# Side-chain swaps in a minibinder for alpha-ribazole phosphatase

The target was alpha-ribazole phosphatase from *Roseivirga*.

Target sequence: MEVYLIRHTKPKVAKGVCYGQTDLDLAESYREEFAQVKRLLPSSFDAIYSSPLKRCSQLAHHLSEDILFAEELKEVNFGLWEMKEWSGINSKELNKWMDDFVHVRPPEGESLIDLLSRTLNFWENLTSQKYQQVAICAHAGPIRCILGEVLGVPPQKLFGIGQSFGGVSMVSVKFGQPQVEYINRV

Starting binder sequence: MKPTHSTLSKDGLVLTIIFDGKHYEAEMSEERVDLYSDDDVTQEDADEVLFFANSLADIMFRN

A model of the two together, with the target as the first chain:
Amino acid sequence: MEVYLIRHTKPKVAKGVCYGQTDLDLAESYREEFAQVKRLLPSSFDAIYSSPLKRCSQLAHHLSEDILFAEELKEVNFGLWEMKEWSGINSKELNKWMDDFVHVRPPEGESLIDLLSRTLNFWENLTSQKYQQVAICAHAGPIRCILGEVLGVPPQKLFGIGQSFGGVSMVSVKFGQPQVEYINRV
Amino acid sequence: MKPTHSTLSKDGLVLTIIFDGKHYEAEMSEERVDLYSDDDVTQEDADEVLFFANSLADIMFRN
């Protein structure tokens, strides 16, 4: 099985705004970005999975008419912090989170461990399928979780895995043995 | 690591970090992280602190 991990293109959002599961629109450059992404991919897939968020689903629909949506592929939920400027978040709450962003949840949000748990449940179910070529349109968080699991990267080190907007990574799975073939092609 | 912040804006963060009893200052933005300490620190520890600061910068300014 060849699994192509595709990060969505640039979202339309102001600098310094916290977002995760907020259903943002894409930046106006998306048509050019979609063409660039498509050039990095094979011509067809047995299945295309996508986060249901617009920034992923619009890219997925550019690749195929048939999309399998998975809630587990959503970005981390920042809860009550969503759409606030980082500078406007309560300092005590923010400091607690920065001290341990792996385990601390934003209020009504998710920790990195919560994200990892649901993403790896998706990955385990996917790798039990009999596909030859699969695309996954998702966010930097879930993609880092999958790549980190294959590479044995601990959660606090996941941000060492670079993920650009429109970046493509590939994992091959042979006899249940995953291998990262490349990371973050643009 | 025990981070506190001293200045936070849309464009950047100046963060004070305590690691292994040593004090660091990280000046962080979308473009770069600059790390400074007046303490006698090892390169290994400074690399750990730098990695941590870059992780926060990725979350806050590069996503």

All structures and outcomes described here were predicted by computation, and none was measured in an experiment.

## Design 1

The first swap was L to W at position 56, in the binder's helix, where leucine rested against the target's W97, M98 and F101. Predicted affinity was far lower than for the starting design. The tryptophan touched target L94 and M98 but not W97 or F101, and the binder shifted, suggesting that the ring was too bulky for this site.

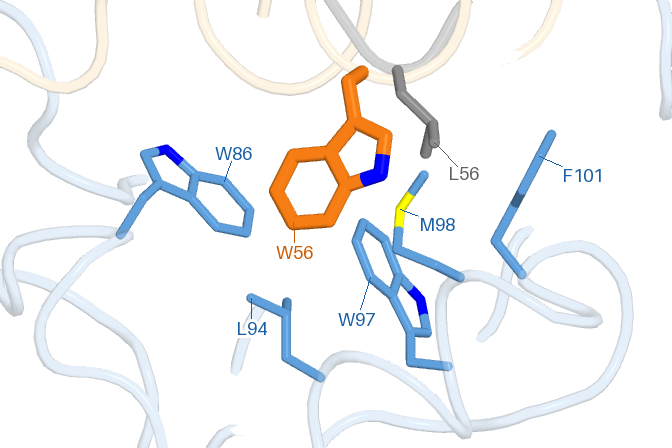
L to W at position 56, with the old side chain gray, the new one orange and target W86, L94, W97, M98 and F101 blue. Throughout, dashed lines are the polar contacts of just the one model drawn; only those that persist from model to model count as bonds in the text.

## Design 2

A swap of L to T at position 8 replaced a strand residue that touched target W86 and S87. The ranking was about the same, and leucine stayed. Threonine reached only S87, so this residue's contact with W86 appeared dispensable.

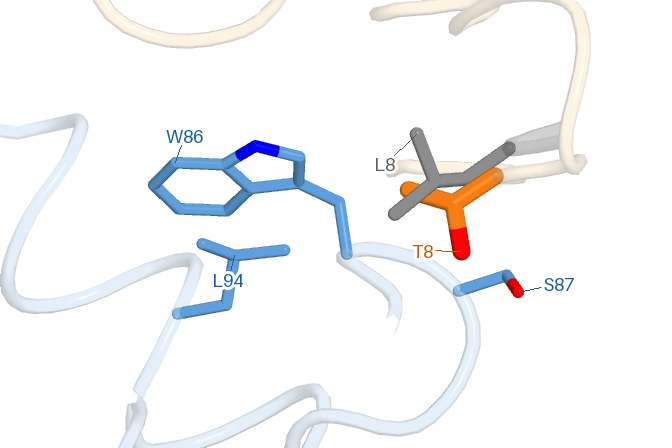
L to T at position 8, beside target W86, S87 and L94.

## Design 3

This design combined M to K at position 1 with I to V at position 59. The methionine grazed target D99, while the helical isoleucine sat among target W86, W97, F101 and F159. The calculation disfavored the pair. Lysine made no lasting contact, and valine gained target F78 but lost W86 and F101. The smaller valine may have filled this aromatic site less well, although neither swap was tried alone.

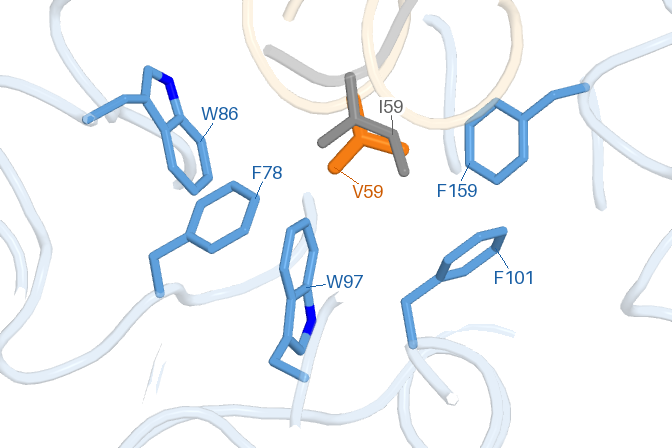
I to V at position 59, among target F78, W86, W97, F101 and F159.

## Design 4

Two strand residues without lasting target contacts changed: T to I at position 4 and S to I at position 6. The design ranked higher and became the best design so far. Binder I4 lay against target D99, while I6 touched target M98 and hydrogen-bonded through its backbone to D99. Binder H5 also gained a hydrogen bond to D99. Isoleucine suits strands and adds nonpolar surface, so the pair may have steadied this strand against the target.

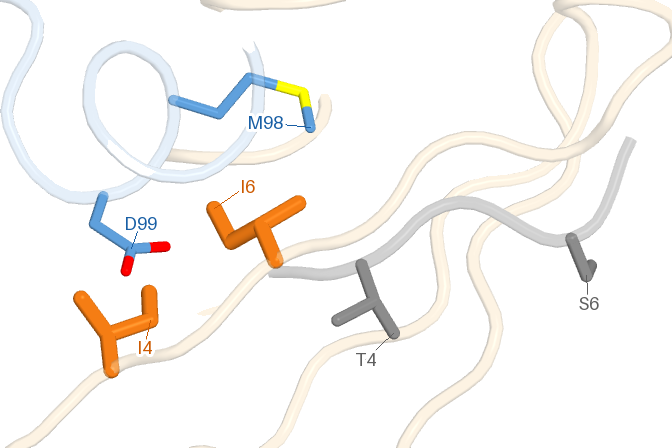
T to I at position 4 and S to I at position 6, near target M98 and D99, with the old binder overlaid on the new pose.

## Design 5

Next came M to R at position 1 and M to Q at position 60. Binder M1 had no regular partner, whereas M60 touched target W86 and M98 and made a backbone hydrogen bond to W86. The pair was computed to be strongly unfavorable. The binder could not be placed reliably, leaving no contacts to interpret. A polar amide may have suited the hydrophobic patch poorly, but the arginine could not be excluded as a cause.

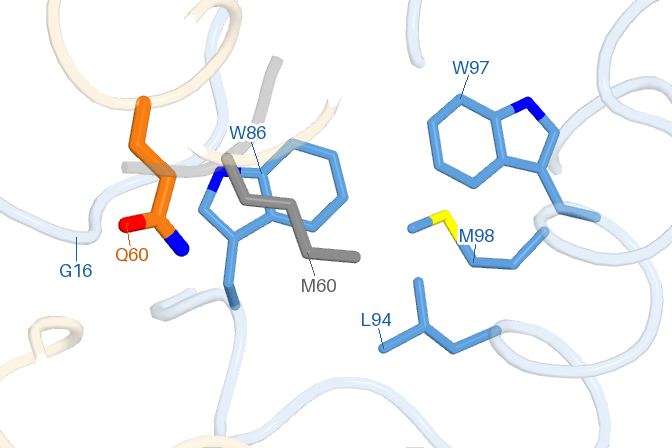
M to Q at position 60, with target G16, W86, L94, W97 and M98.

## Design 6

The swap of E to R at position 25 reversed the charge of a strand residue outside the interface. Predicted affinity was essentially unchanged, and the swap was dropped. Arginine also found no target partner, which probably explained the tolerance.

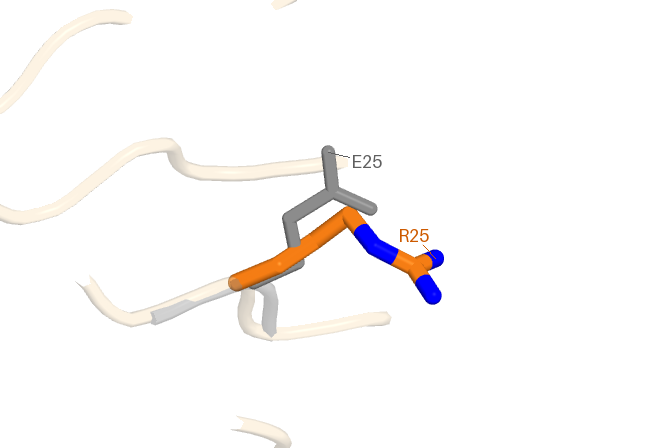
E to R at position 25, with no target residue near enough to show.

## Design 7

Here K to E at position 10 accompanied M to I at position 60. The loop lysine brushed target S87, and the methionine lay against target W86 and M98. The design ranked lower than the best design so far. Glutamate's backbone hydrogen-bonded to S87, while isoleucine still touched W86 but lost the hydrogen bond to it and the M98 contact. A shorter, β-branched residue may have fitted this end of the helix poorly, though the charge reversal could also have mattered.

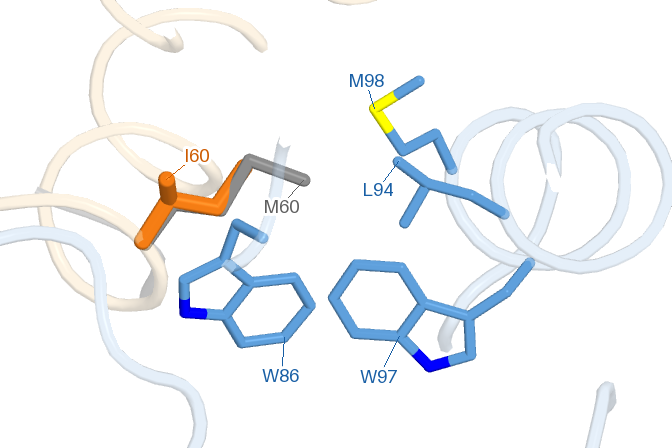
M to I at position 60, facing target W86, L94, W97 and M98.

## Design 8

The swaps were I to S at position 6 and M to F at position 60. The isoleucine had engaged target M98 and D99, and the methionine W86 and M98. Together the swaps lowered predicted affinity. Serine hydrogen-bonded to target N95 instead, and binder H5 lost its bond to D99, while phenylalanine spread across target W86, L94, W97 and M98. A loosened strand was a plausible cause, but this design could not separate the swaps.

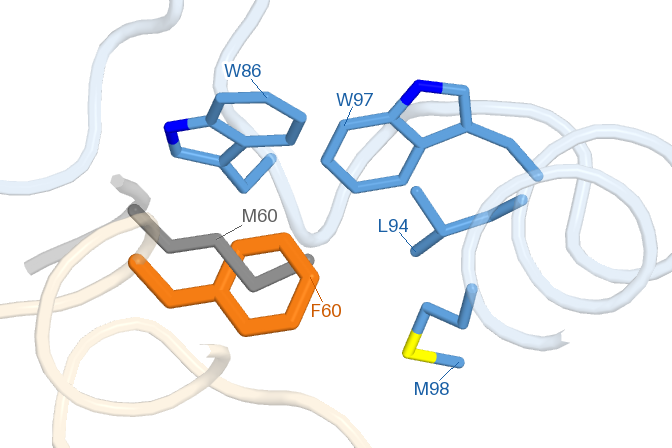
M to F at position 60, alongside target W86, L94, W97 and M98.

## Design 9

A swap of F to L at position 61 altered a helix residue with no persistent target contact. The calculation favored it, making this the best design so far. Leucine did not engage the target either, and binder M60 lost touch with target M98, so the contacts did not explain the gain.

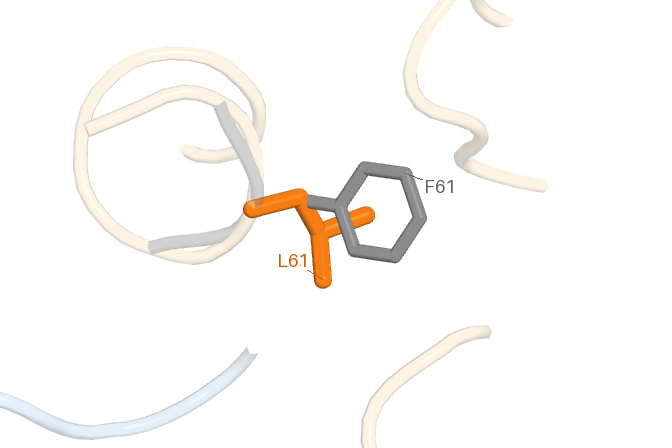
F to L at position 61, with no target residue within drawing range.

## Design 10

At the binder's N terminus, which had no hold on the target, the swap was M to Q at position 1. The design ranked about level and was not kept. Glutamine likewise stayed free, suggesting that this position contributed little.

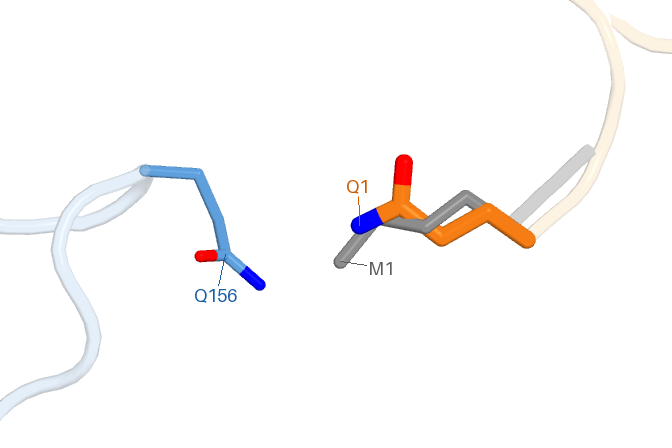
M to Q at position 1, shown with target Q156.

## Design 11

The next swap was F to H at position 52, in the helix. The phenylalanine had touched target F101 at the start but had no steady partner in the best design so far. Predicted affinity was higher, and the swap was carried forward. Histidine met F101 and hydrogen-bonded to the backbone of target M98. Binder I59 also reached target F78, and binder M60 regained M98. Histidine probably helped by combining a flat ring with a hydrogen-bonding nitrogen, which phenylalanine lacks.

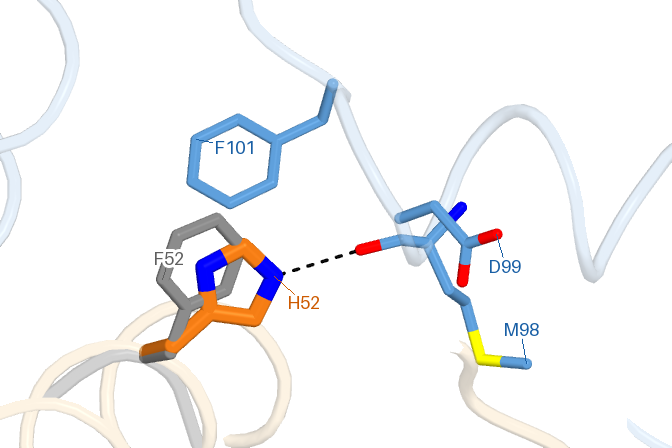
F to H at position 52, near target M98, D99 and F101.

## Design 12

The swap of M to F at position 60 was now made alone, where methionine touched target W86 and M98. It was computed to be roughly neutral, and methionine stayed. The ring kept both partners and added W97, but binder I59 lost target F78 and F101, perhaps offsetting that gain. This pointed to serine as the likelier liability in design 8, although the surrounding sequence had since changed.

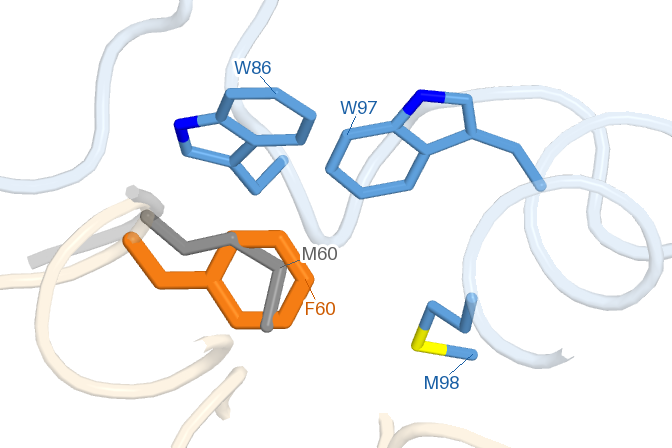
M to F at position 60, against target W86, W97 and M98.

## Design 13

A swap of I to Y at position 4 enlarged a strand residue lying against target D99. Predicted affinity stayed about the same, and isoleucine was retained. Tyrosine met the same partner, suggesting that this contact did not demand a precise shape.

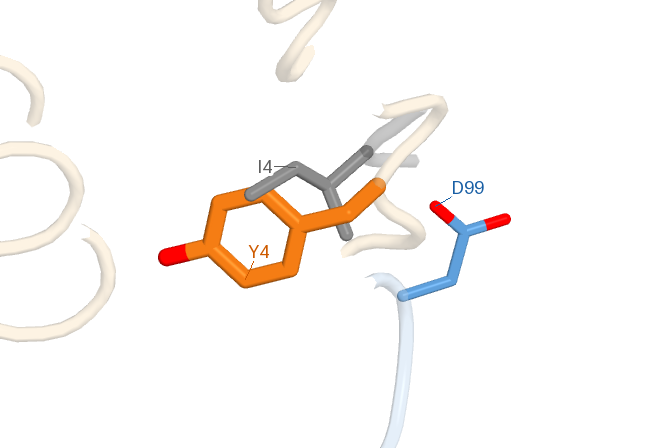
I to Y at position 4, next to target D99.

## Design 14

The swap of F to L at position 51 removed a ring that rested on target K157 and G160. The calculation showed no clear preference, so phenylalanine remained. Leucine kept only K157, and a nonpolar group beside that lysine's long side chain may have been sufficient.

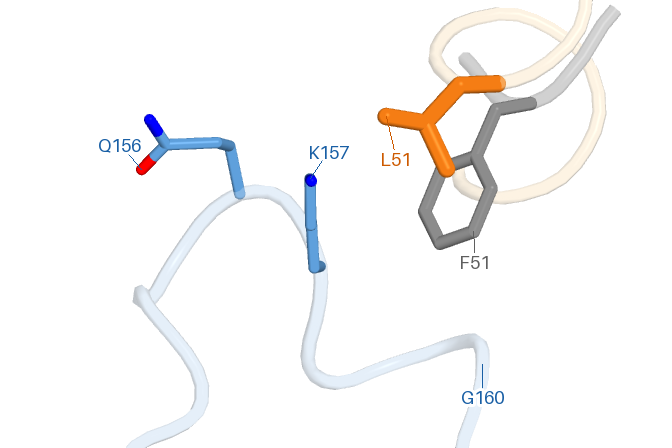
F to L at position 51, beside target Q156, K157 and G160.

## Design 15

This design carried L to F at position 8, where leucine now touched target W86, L94 and M98. The swap was computed to be unfavorable. Phenylalanine kept L94 and M98 but traded W86 for S87, and binder M60 lost target M98. Because the smaller threonine had been tolerated earlier without reaching W86, crowding seemed the likelier reason.

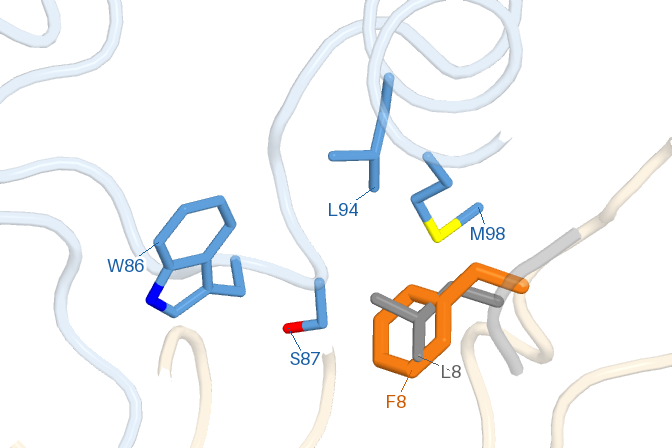
L to F at position 8, among target W86, S87, L94 and M98.

## Design 16

At the C terminus, the swap was N to Q at position 63. The asparagine hydrogen-bonded to target R7 and lay against target Y19, bonding to it through the binder's backbone. The ranking hardly moved, and asparagine stayed. Glutamine still touched Y19 but made neither hydrogen bond, so those bonds probably added little.

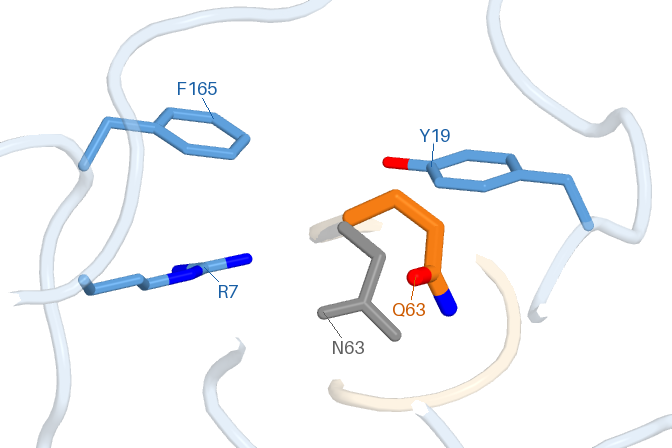
N to Q at position 63, near target R7, Y19 and F165.

## Design 17

Two loop swaps were paired: K to N at position 10 and R to V at position 62. The lysine's backbone hydrogen-bonded to target S87, and the arginine skimmed target F165. Predicted affinity was similar, and neither swap was kept. Asparagine only brushed S87 and valine remained at the fringe of F165, suggesting that both positions were peripheral.

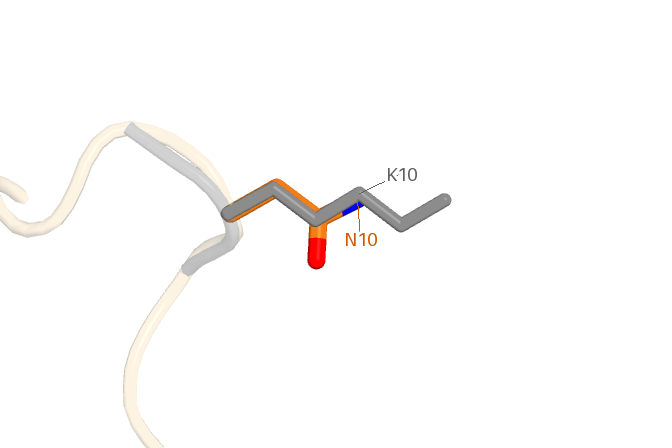
K to N at position 10, with no target residue close enough to appear.

## The best design and the target's preferences

Design 11 was the best overall and ranked far higher than the start, with a confidently predicted interface. It carried T to I at position 4, S to I at position 6, F to H at position 52 and F to L at position 61.

Final binder sequence: MKPIHITLSKDGLVLTIIFDGKHYEAEMSEERVDLYSDDDVTQEDADEVLFHANSLADIMLRN

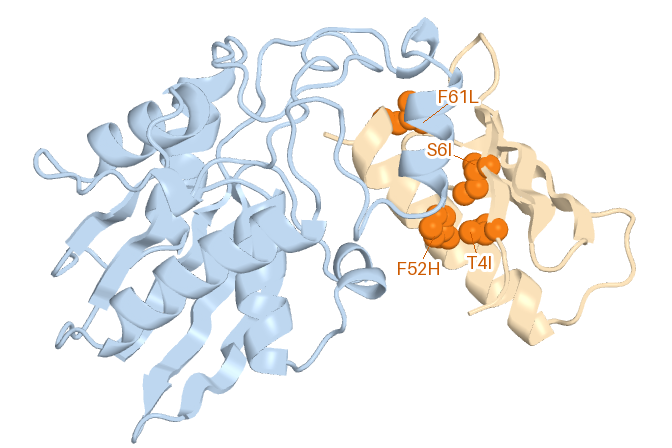
The whole final complex, with the target pale blue, the binder pale orange and side chains that differ from the start as orange spheres.

The predictions favored a hydrophobic helix face fitted to target F78, W86, W97, M98, F101 and F159. On the binder, that meant leucine at 56, isoleucine at 59 and methionine or phenylalanine at 60, with histidine at 52 bonding to the target's backbone. They also favored a strand along target M98 and D99, with isoleucine at binder position 6 and isoleucine or tyrosine at 4. Leucine was preferred at 61 for reasons the contacts did not reveal. Salt bridges joined binder E30 and D58 to target K15 and R144, respectively, but their value was not probed.

The clearest swaps to avoid were bulky rings in place of leucine: tryptophan at binder position 56 and phenylalanine at 8. Serine at 6, valine at 59 and glutamine or isoleucine at 60 were also disfavored by the calculation, though each of these swaps was made only alongside another.